Researcher: The target is a phage tail protein from Agarivorans sp. B2Z047.

Target sequence: MSKILGSAVIRHDGSQFHSKLGATLDPGGFVGQAHTGPGRVWGISRRWEPGKLTFAIAAHQDVSLLALRNMTDATITFKGDNGMSFLLTECSAGDAISLNEESGEINCDFVFVECEEI

Starting minibinder: PDYQLTLNAPSLSDREVEAIARYFARRFRARRATVDIEDDNLIFIDLFINDRPLVEIILIRRGDYFVISIYPKPRSQ

Predicted structure:
């Protein structure tokens, strides 16, 4: 799967969060998967994988880790370094949201079903 | 989106965007609307009632027209 580097703006409930540079978009979709049985490969099928957006935001006094982990229905604009831009709707936070105290960053992942190039 | 509409306009001024936001605010009986013009091709209008999100409306420019996509927000009890 190709990953795209860029930056993102996350919109939720009238608030905006701006990612730091180096946000990574994995658009998801179908991927090949080998099927195996006793001592051999029976075939290759495609399985669907959700898209994933990985990014960091600066920690601010009003940013809650719990609120981020519980976020649903976020709207995200991703601007890739390759010049492509994407609109991600109905995004939900993933499980890997953490504070890096040394850098002062919150590392986030979000998942989505569809992305639309804009 | 629950609904999509087409607006035959090659561009929208700030005043036209504001008028569109007011139209949808009245249509959905929203108490507050916010407008975010990301660039000439992408506009977000968010509608609220009692500080709860009600609808997000996204305008995407496609050449000589805009596609208006309407995303209702889930209502908790």
């Amino acid at each position: 799967m190709s990953k795209i580097l860029g930056s993102a703006v996350i919109r939720h409930d009238g608030s905006q969060f701006h990612s730091k540079l180096g946000a990574t978009l994995d658009p998801g979709g179908f991927v090949g998967q080998a099927h195996t049985g006793p001592g051999r490969v029976w075939g290759i099928s495609r399985r669907w994988e959700p898209g994933k957006l990985t990014f960091a935001i600066a920690a601010h006094q009003d940013v809650s880790l719990l609120a981020l982990r519980n976020m649903t229905d976020a709207t995200i604009t991703f601007k890739g370094d390759n010049g492509m831009s994407f609109l991600l709707t109905e995004c939900s936070a993933g499980d890997a949201i953490s504070l890096n105290e040394e850098s002062g960053e919150i590392n986030c992942d979000f998942v989505f079903v569809e992305c639309e190039e804009i | 989106p629950d609904y999509q509409l087409t607006l035959n306009a090659p561009s929208l001024s700030d005043r036209e965007v504001e008028a569109i936001a007011r139209y949808f605010a009245r249509r959905f009986r929203a108490r507050r609307a916010t407008v975010d013009i990301e660039d000439d091709n992408l506009i977000f209008i968010d509608l609220f009632i009692n500080d709860r999100p009600l609808v997000e409306i996204i305008l995407i420019r496609r050449g000589d027209y805009f596609v208006i996509s309407i995303y209702p927000k889930p209502r908790s009890q």

Modeller: The structures and the effects of each change are computed predictions, not measurements.

Researcher: The first variant makes E38A, L42F and F48W in the binder. E38 forms salt bridges with target R11 and K79, L42 grazes target T77 and I118, and F48 rests against target D13. What happens?

Modeller: It is predicted to bind worse, and no reliable pose emerges. Losing an acid between two basic residues is a plausible cause, but the larger rings could also contribute.

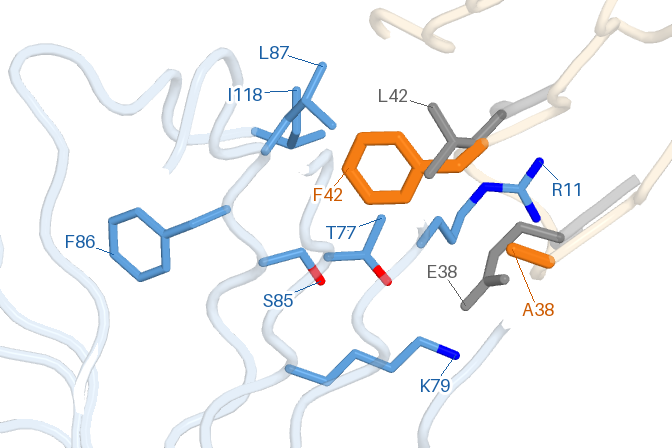
L42F and E38A near target R11, T77, K79 and I118, with old side chains gray, new ones orange and target residues blue. Each close-up shows one of several predicted models, with close polar atoms joined by dashes; a bond that most other predictions lack is treated as absent in the text.

Researcher: What about I20L with K73Y? Binder I20, in the helix, has no steady target contact, while K73 hydrogen-bonds to the backbone of target D73.

Modeller: The pair is predicted to destabilize the complex, leaving the binder's placement uncertain. Tyrosine may be a poor substitute for a flexible, charged donor, though I20L could affect the binder's own packing.

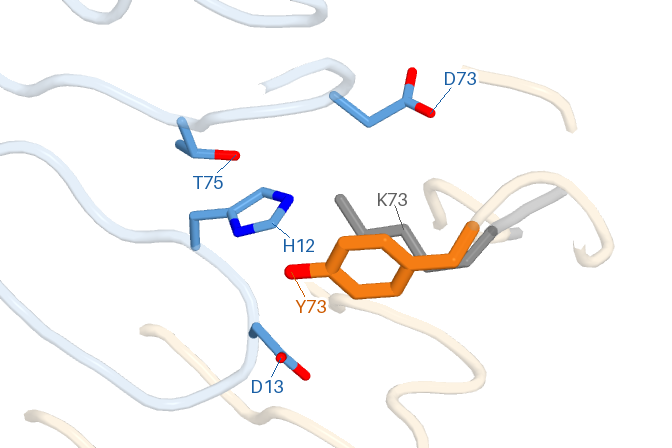
K73Y with target D13, D73 and T75.

Researcher: Take E38D, F44L and K73A. Besides those contacts of E38 and K73, this involves binder F44, which lies across target R11, T75 and L87.

Modeller: By the model, this variant is far less likely to bind, and it has no dependable pose. Every side chain shrinks, so the binder probably loses reach and packing together.

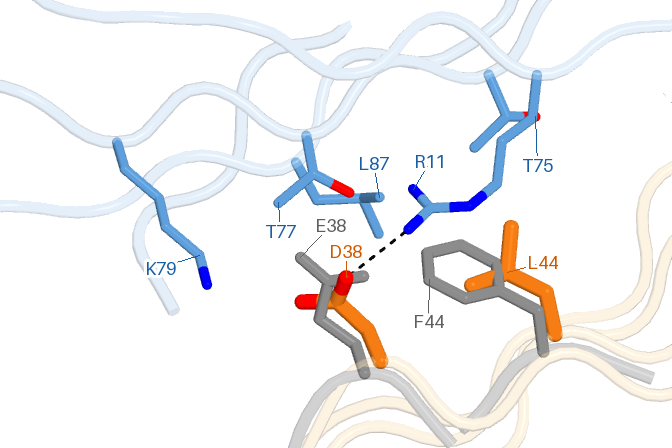
F44L and E38D with target R11, T75, K79 and L87.

Researcher: And D36L alone? Binder D36 has a salt bridge to target R11 and a hydrogen bond to target Q16.

Modeller: That is predicted to weaken binding. The model cannot place the binder with confidence, but leucine can make neither interaction, which suggests this spot favors a polar, probably acidic, group.

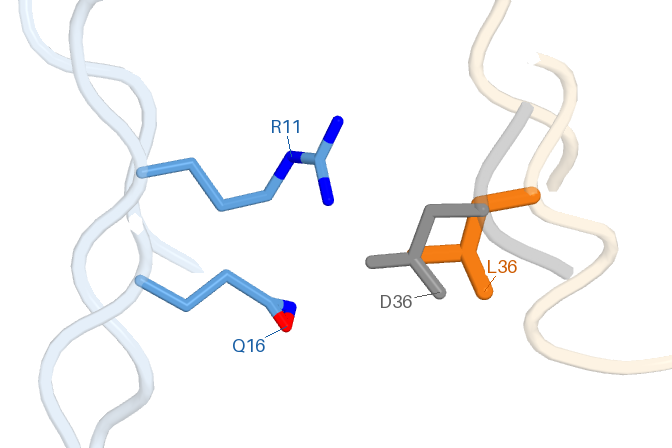
D36L beside target R11 and Q16.

Researcher: Binder R62 pairs with target E116 and hydrogen-bonds to the backbone of target E117. How does R62K fare?

Modeller: It is predicted to be harmless but no improvement, so the parent sequence stays. Lysine keeps the salt bridge without the backbone bond, suggesting that the charge matters more.

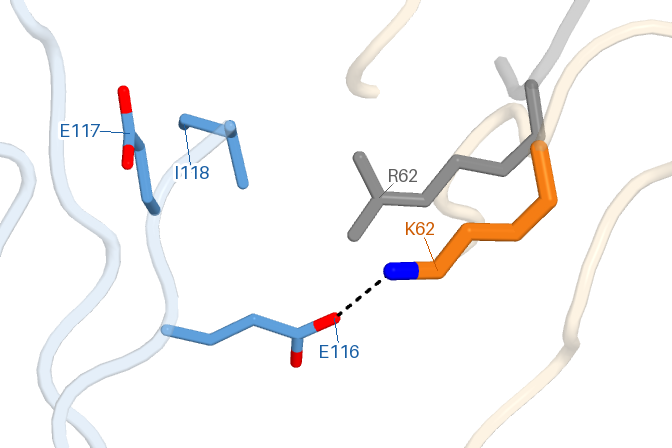
R62K near target E116, E117 and I118.

Researcher: Now P53V and P74R. These binder prolines sit against target D13 and D73, respectively.

Modeller: Together they are predicted to stabilize the complex greatly, and this becomes the parent sequence. V53 has no steady contact, and R74 only brushes target D73. Nearby, binder F48 shifts from target D13 to G14, L54 meets target D13, and K73 settles against target D73. Proline restricts the backbone and lacks an amide hydrogen, so replacing it may let these strands sit better. Neither change can be credited separately.

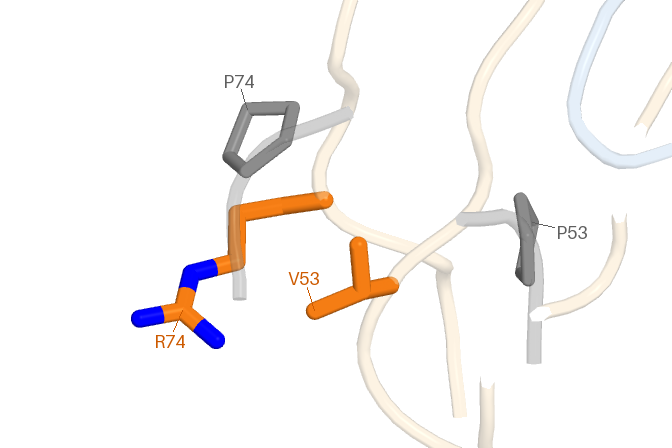
P74R and P53V, with the old binder laid onto the new pose and no target residue close enough to draw.

Researcher: On that parent, what do E56R and R62I do? Binder E56 hydrogen-bonds to target T75, and R62 pairs with target E116.

Modeller: Predicted binding is much worse. R56 still bonds to target T75 and reaches the backbone of target R11, but I62 makes no lasting contact. Binder K73 trades its hydrogen bonds to target D73 and T75 for a D73 salt bridge and a bond to the target T89 backbone. The lost charge pair at 62 and a positive charge beside target R11 may both hurt.

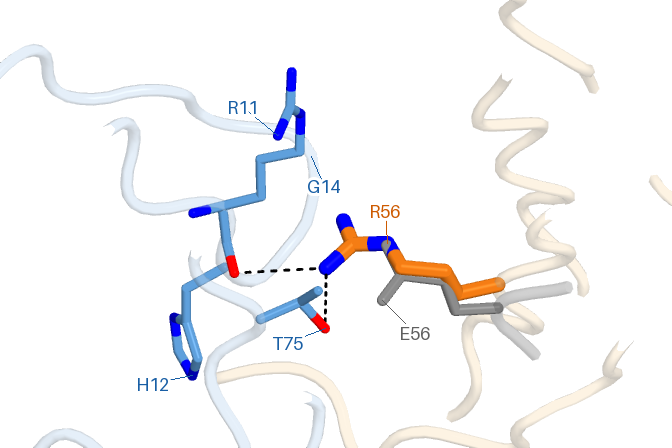
E56R with target R11, H12 and T75.

Researcher: Binder R75, in a loop, has a salt bridge to target D13. What about R75L?

Modeller: Predicted binding hardly moves, and the change is not kept. L75 leans on target D13 and binder S76 gains a hydrogen bond to it, while D36 loses its bond to target Q16. These exchanges may roughly cancel.

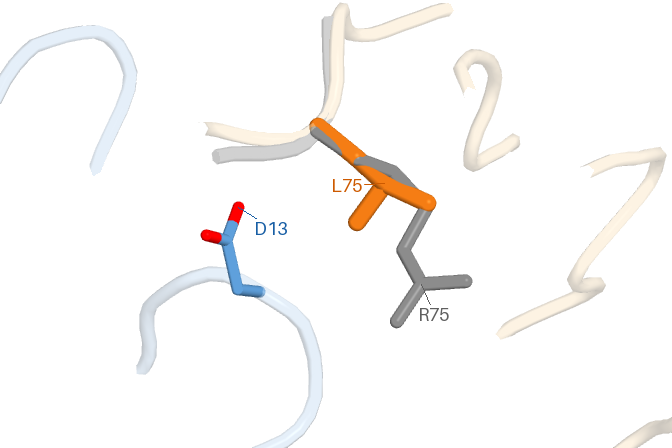
R75L beside target D13.

Researcher: Suppose R75L, replacing that same salt bridge, comes with S69K. Binder S69 has no regular partner on the target.

Modeller: The model finds this about as likely to bind as the parent sequence, which stays. K69 forms a salt bridge with target E116. L75 makes no steady contact here, and binder R52 and V53 engage target D13 as L54 lets go. The added charge pair brings no net gain in this setting.

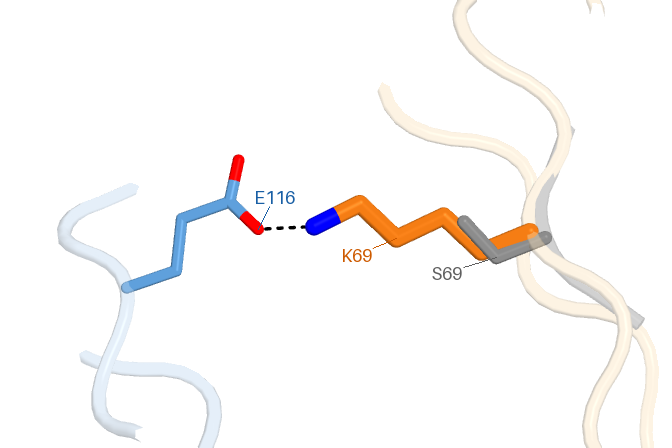
S69K near target E116.

Researcher: How about L54I with E56R? Binder L54 touches target D13, and E56 bonds to target T75.

Modeller: They are predicted to be very harmful. I54 loses its contact, although R56 keeps the bond to target T75. Binder K73 loses its own bond to that threonine, and R75 its salt bridge to target D13. Arginine at 56 is again suspect, but a branched isoleucine could also disturb the strand.

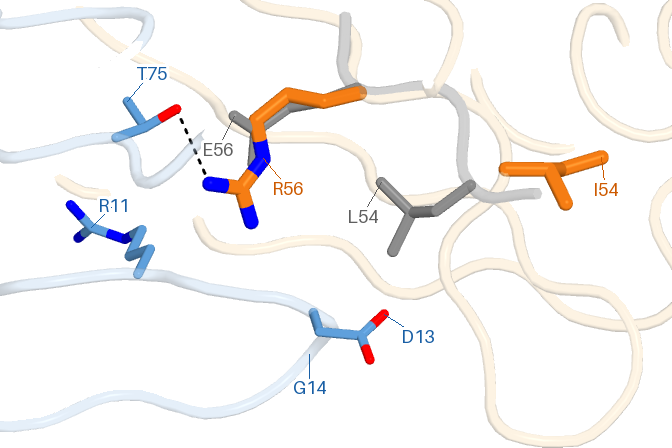
E56R and L54I with target R11, D13, G14 and T75.

Researcher: Consider F48G, R62A and K73T. Binder F48 covers target G14, R62 pairs with target E116, and K73 bonds to target T75 and the D73 backbone.

Modeller: This is predicted to destabilize the complex severely, with no trustworthy pose. Contacts are stripped from separate patches, and glycine may loosen a strand, so the blame cannot be divided.

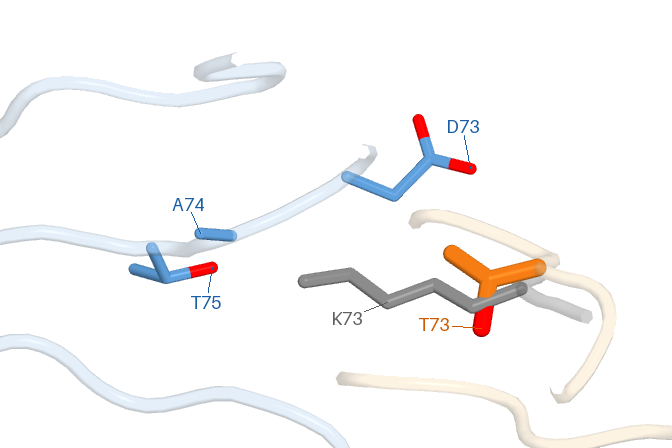
K73T with target D73, A74 and T75.

Researcher: What does E56K do by itself, in place of the glutamate bonded to target T75?

Modeller: The variant is predicted to bind worse, even though K56 keeps that bond. Binder K73 leaves the target D73 backbone for salt bridges with target D73 and E90, while L54 and Y71 lose contact with target D13 and T89. Reversing the charge near target R11 and binder K73 seems to unsettle the neighboring contacts.

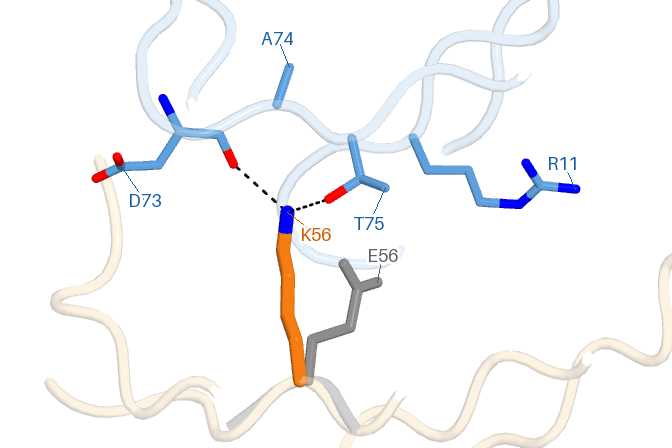
E56K with target R11, D73 and T75.

Researcher: Next are E56G, I58M and R62Y, along one binder strand. The old residues contact target T75, L87 and E116, respectively.

Modeller: Binding is predicted to weaken sharply, and the pose is unresolved. Removing the side chain at 56 and the charge at 62 could explain it, so this says little about methionine.

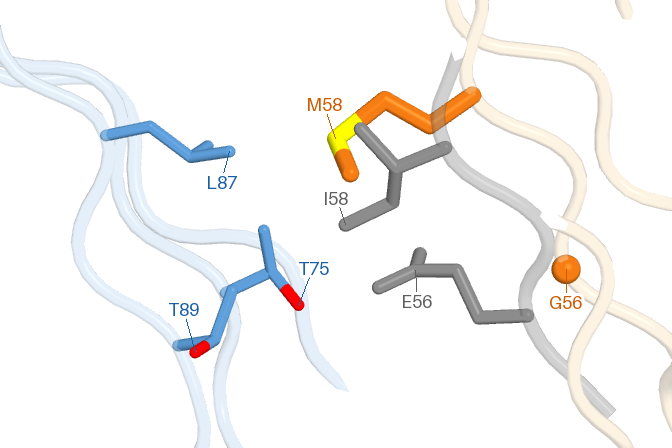
I58M and E56G with target T75, L87 and T89.

Researcher: What of D2R, V53R and R75L? Binder D2 and V53 have no steady target contacts, and R75 pairs with target D13.

Modeller: The combination is predicted to be helpful and is carried forward as the parent sequence. Neither new arginine holds on to the target. As with R75L alone, L75 and S76 engage target D13, and D36 releases target Q16. Since that change was neutral, D2R or V53R probably contributes. The contacts do not show how, though added positive charge might suit the target's nearby acids.

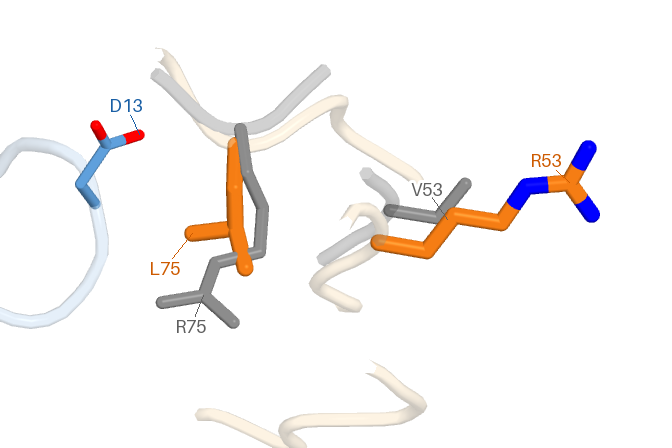
R75L and V53R near target D13.

Researcher: From there, take D36E and E56V. Binder D36 pairs with target R11, and E56 bonds to target T75.

Modeller: By the model, the variant is less likely to bind. E36 keeps the salt bridge, but V56 makes no stable contact. Binder E38 loses target K79, and K73 loses target T75 while forming a salt bridge with target D73. Valine's inability to hydrogen-bond through its side chain may matter, as may the longer acid at 36.

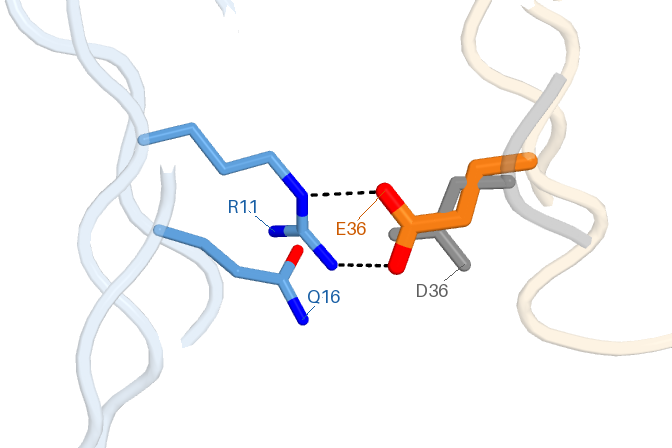
D36E with target R11 and Q16.

Researcher: And N8E, where the binder asparagine makes no consistent target contact?

Modeller: It is predicted to leave binding essentially unchanged and is not adopted. E8 finds no partner either, as expected away from the interface.

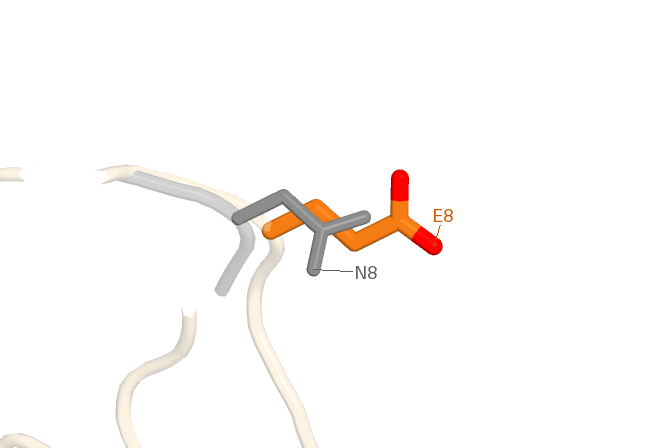
N8E, with no target residue close enough to draw.

Researcher: What does S69K do on this parent, where the binder serine still lacks a target partner?

Modeller: Here it is predicted to strengthen binding, and it joins the parent sequence. K69 forms a salt bridge with target E116, and binder E56 nestles against target T75. The longer, positive side chain likely complements that acidic patch. Its earlier pairing with R75L gave no gain, so the benefit appears to depend on the rest of the sequence.

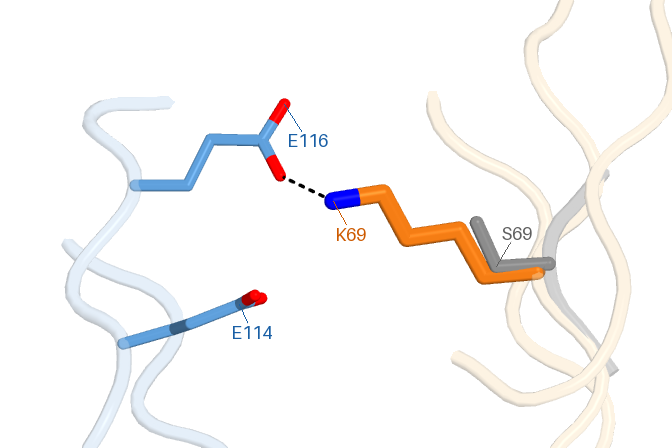
S69K with target E114 and E116.

Researcher: Then D36A, R62Q and K73Y? Binder D36 pairs with target R11, R62 holds target E116 and the E117 backbone, and K73 bonds to target T75 and the D73 backbone.

Modeller: These are predicted to be harmful, so the parent sequence stands. A36 just skims target R11, Q62 hydrogen-bonds to target E116, and Y73 rests on target D73 without lysine's bonds. Binder D46 and E56 pick up target R11, but E38 loses target K79 and F48 loses target G14. The rearranged contacts apparently cannot make up for the losses.

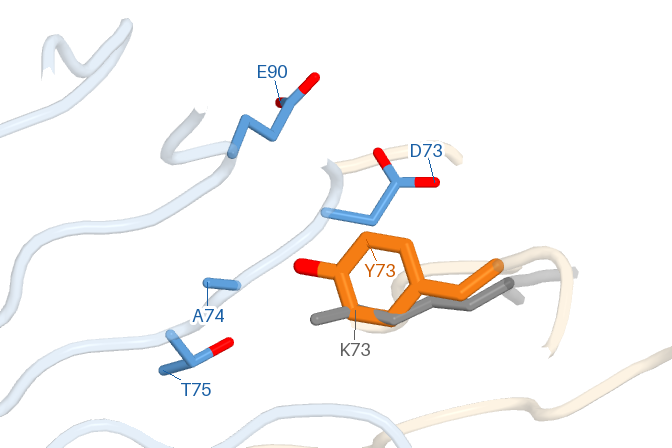
K73Y with target D73, T75 and E90.

Researcher: Which design is best overall?

Modeller: The one carrying D2R, P53R, S69K, P74R and R75L. It is predicted to bind far better than the start, with a confidently modelled interface.

Final sequence: PRYQLTLNAPSLSDREVEAIARYFARRFRARRATVDIEDDNLIFIDLFINDRRLVEIILIRRGDYFVIKIYPKRLSQ

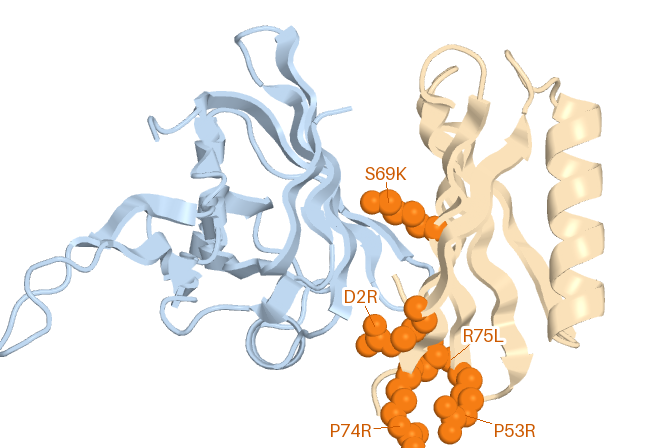
The whole final complex, with the target pale blue, the binder pale orange and side chains that differ from the start as orange spheres.

Researcher: What does this target want from a binder?

Modeller: The predictions favor a sheet with a hydrophobic center and matched charges around it. Binder F44, I58 and I60 cover target L87, with L42 against target I118, F48 against target G14 and Y71 against target T89, though none was varied alone. Acids at binder 36, 38 and 39 face target R11 and K79. Positive side chains at 62 and 69 meet target E116, and lysine appears to serve as well as arginine at 62. Binder E56 and K73 hydrogen-bond to target T75, with K73 also holding the target D73 backbone, while L75 and S76 engage target D13.

The predictions also favor replacing the prolines at 53 and 74, at least as a pair. They argue against leucine at 36, a positive charge at 56, and combinations that strip the charge from 38, 62 or 73.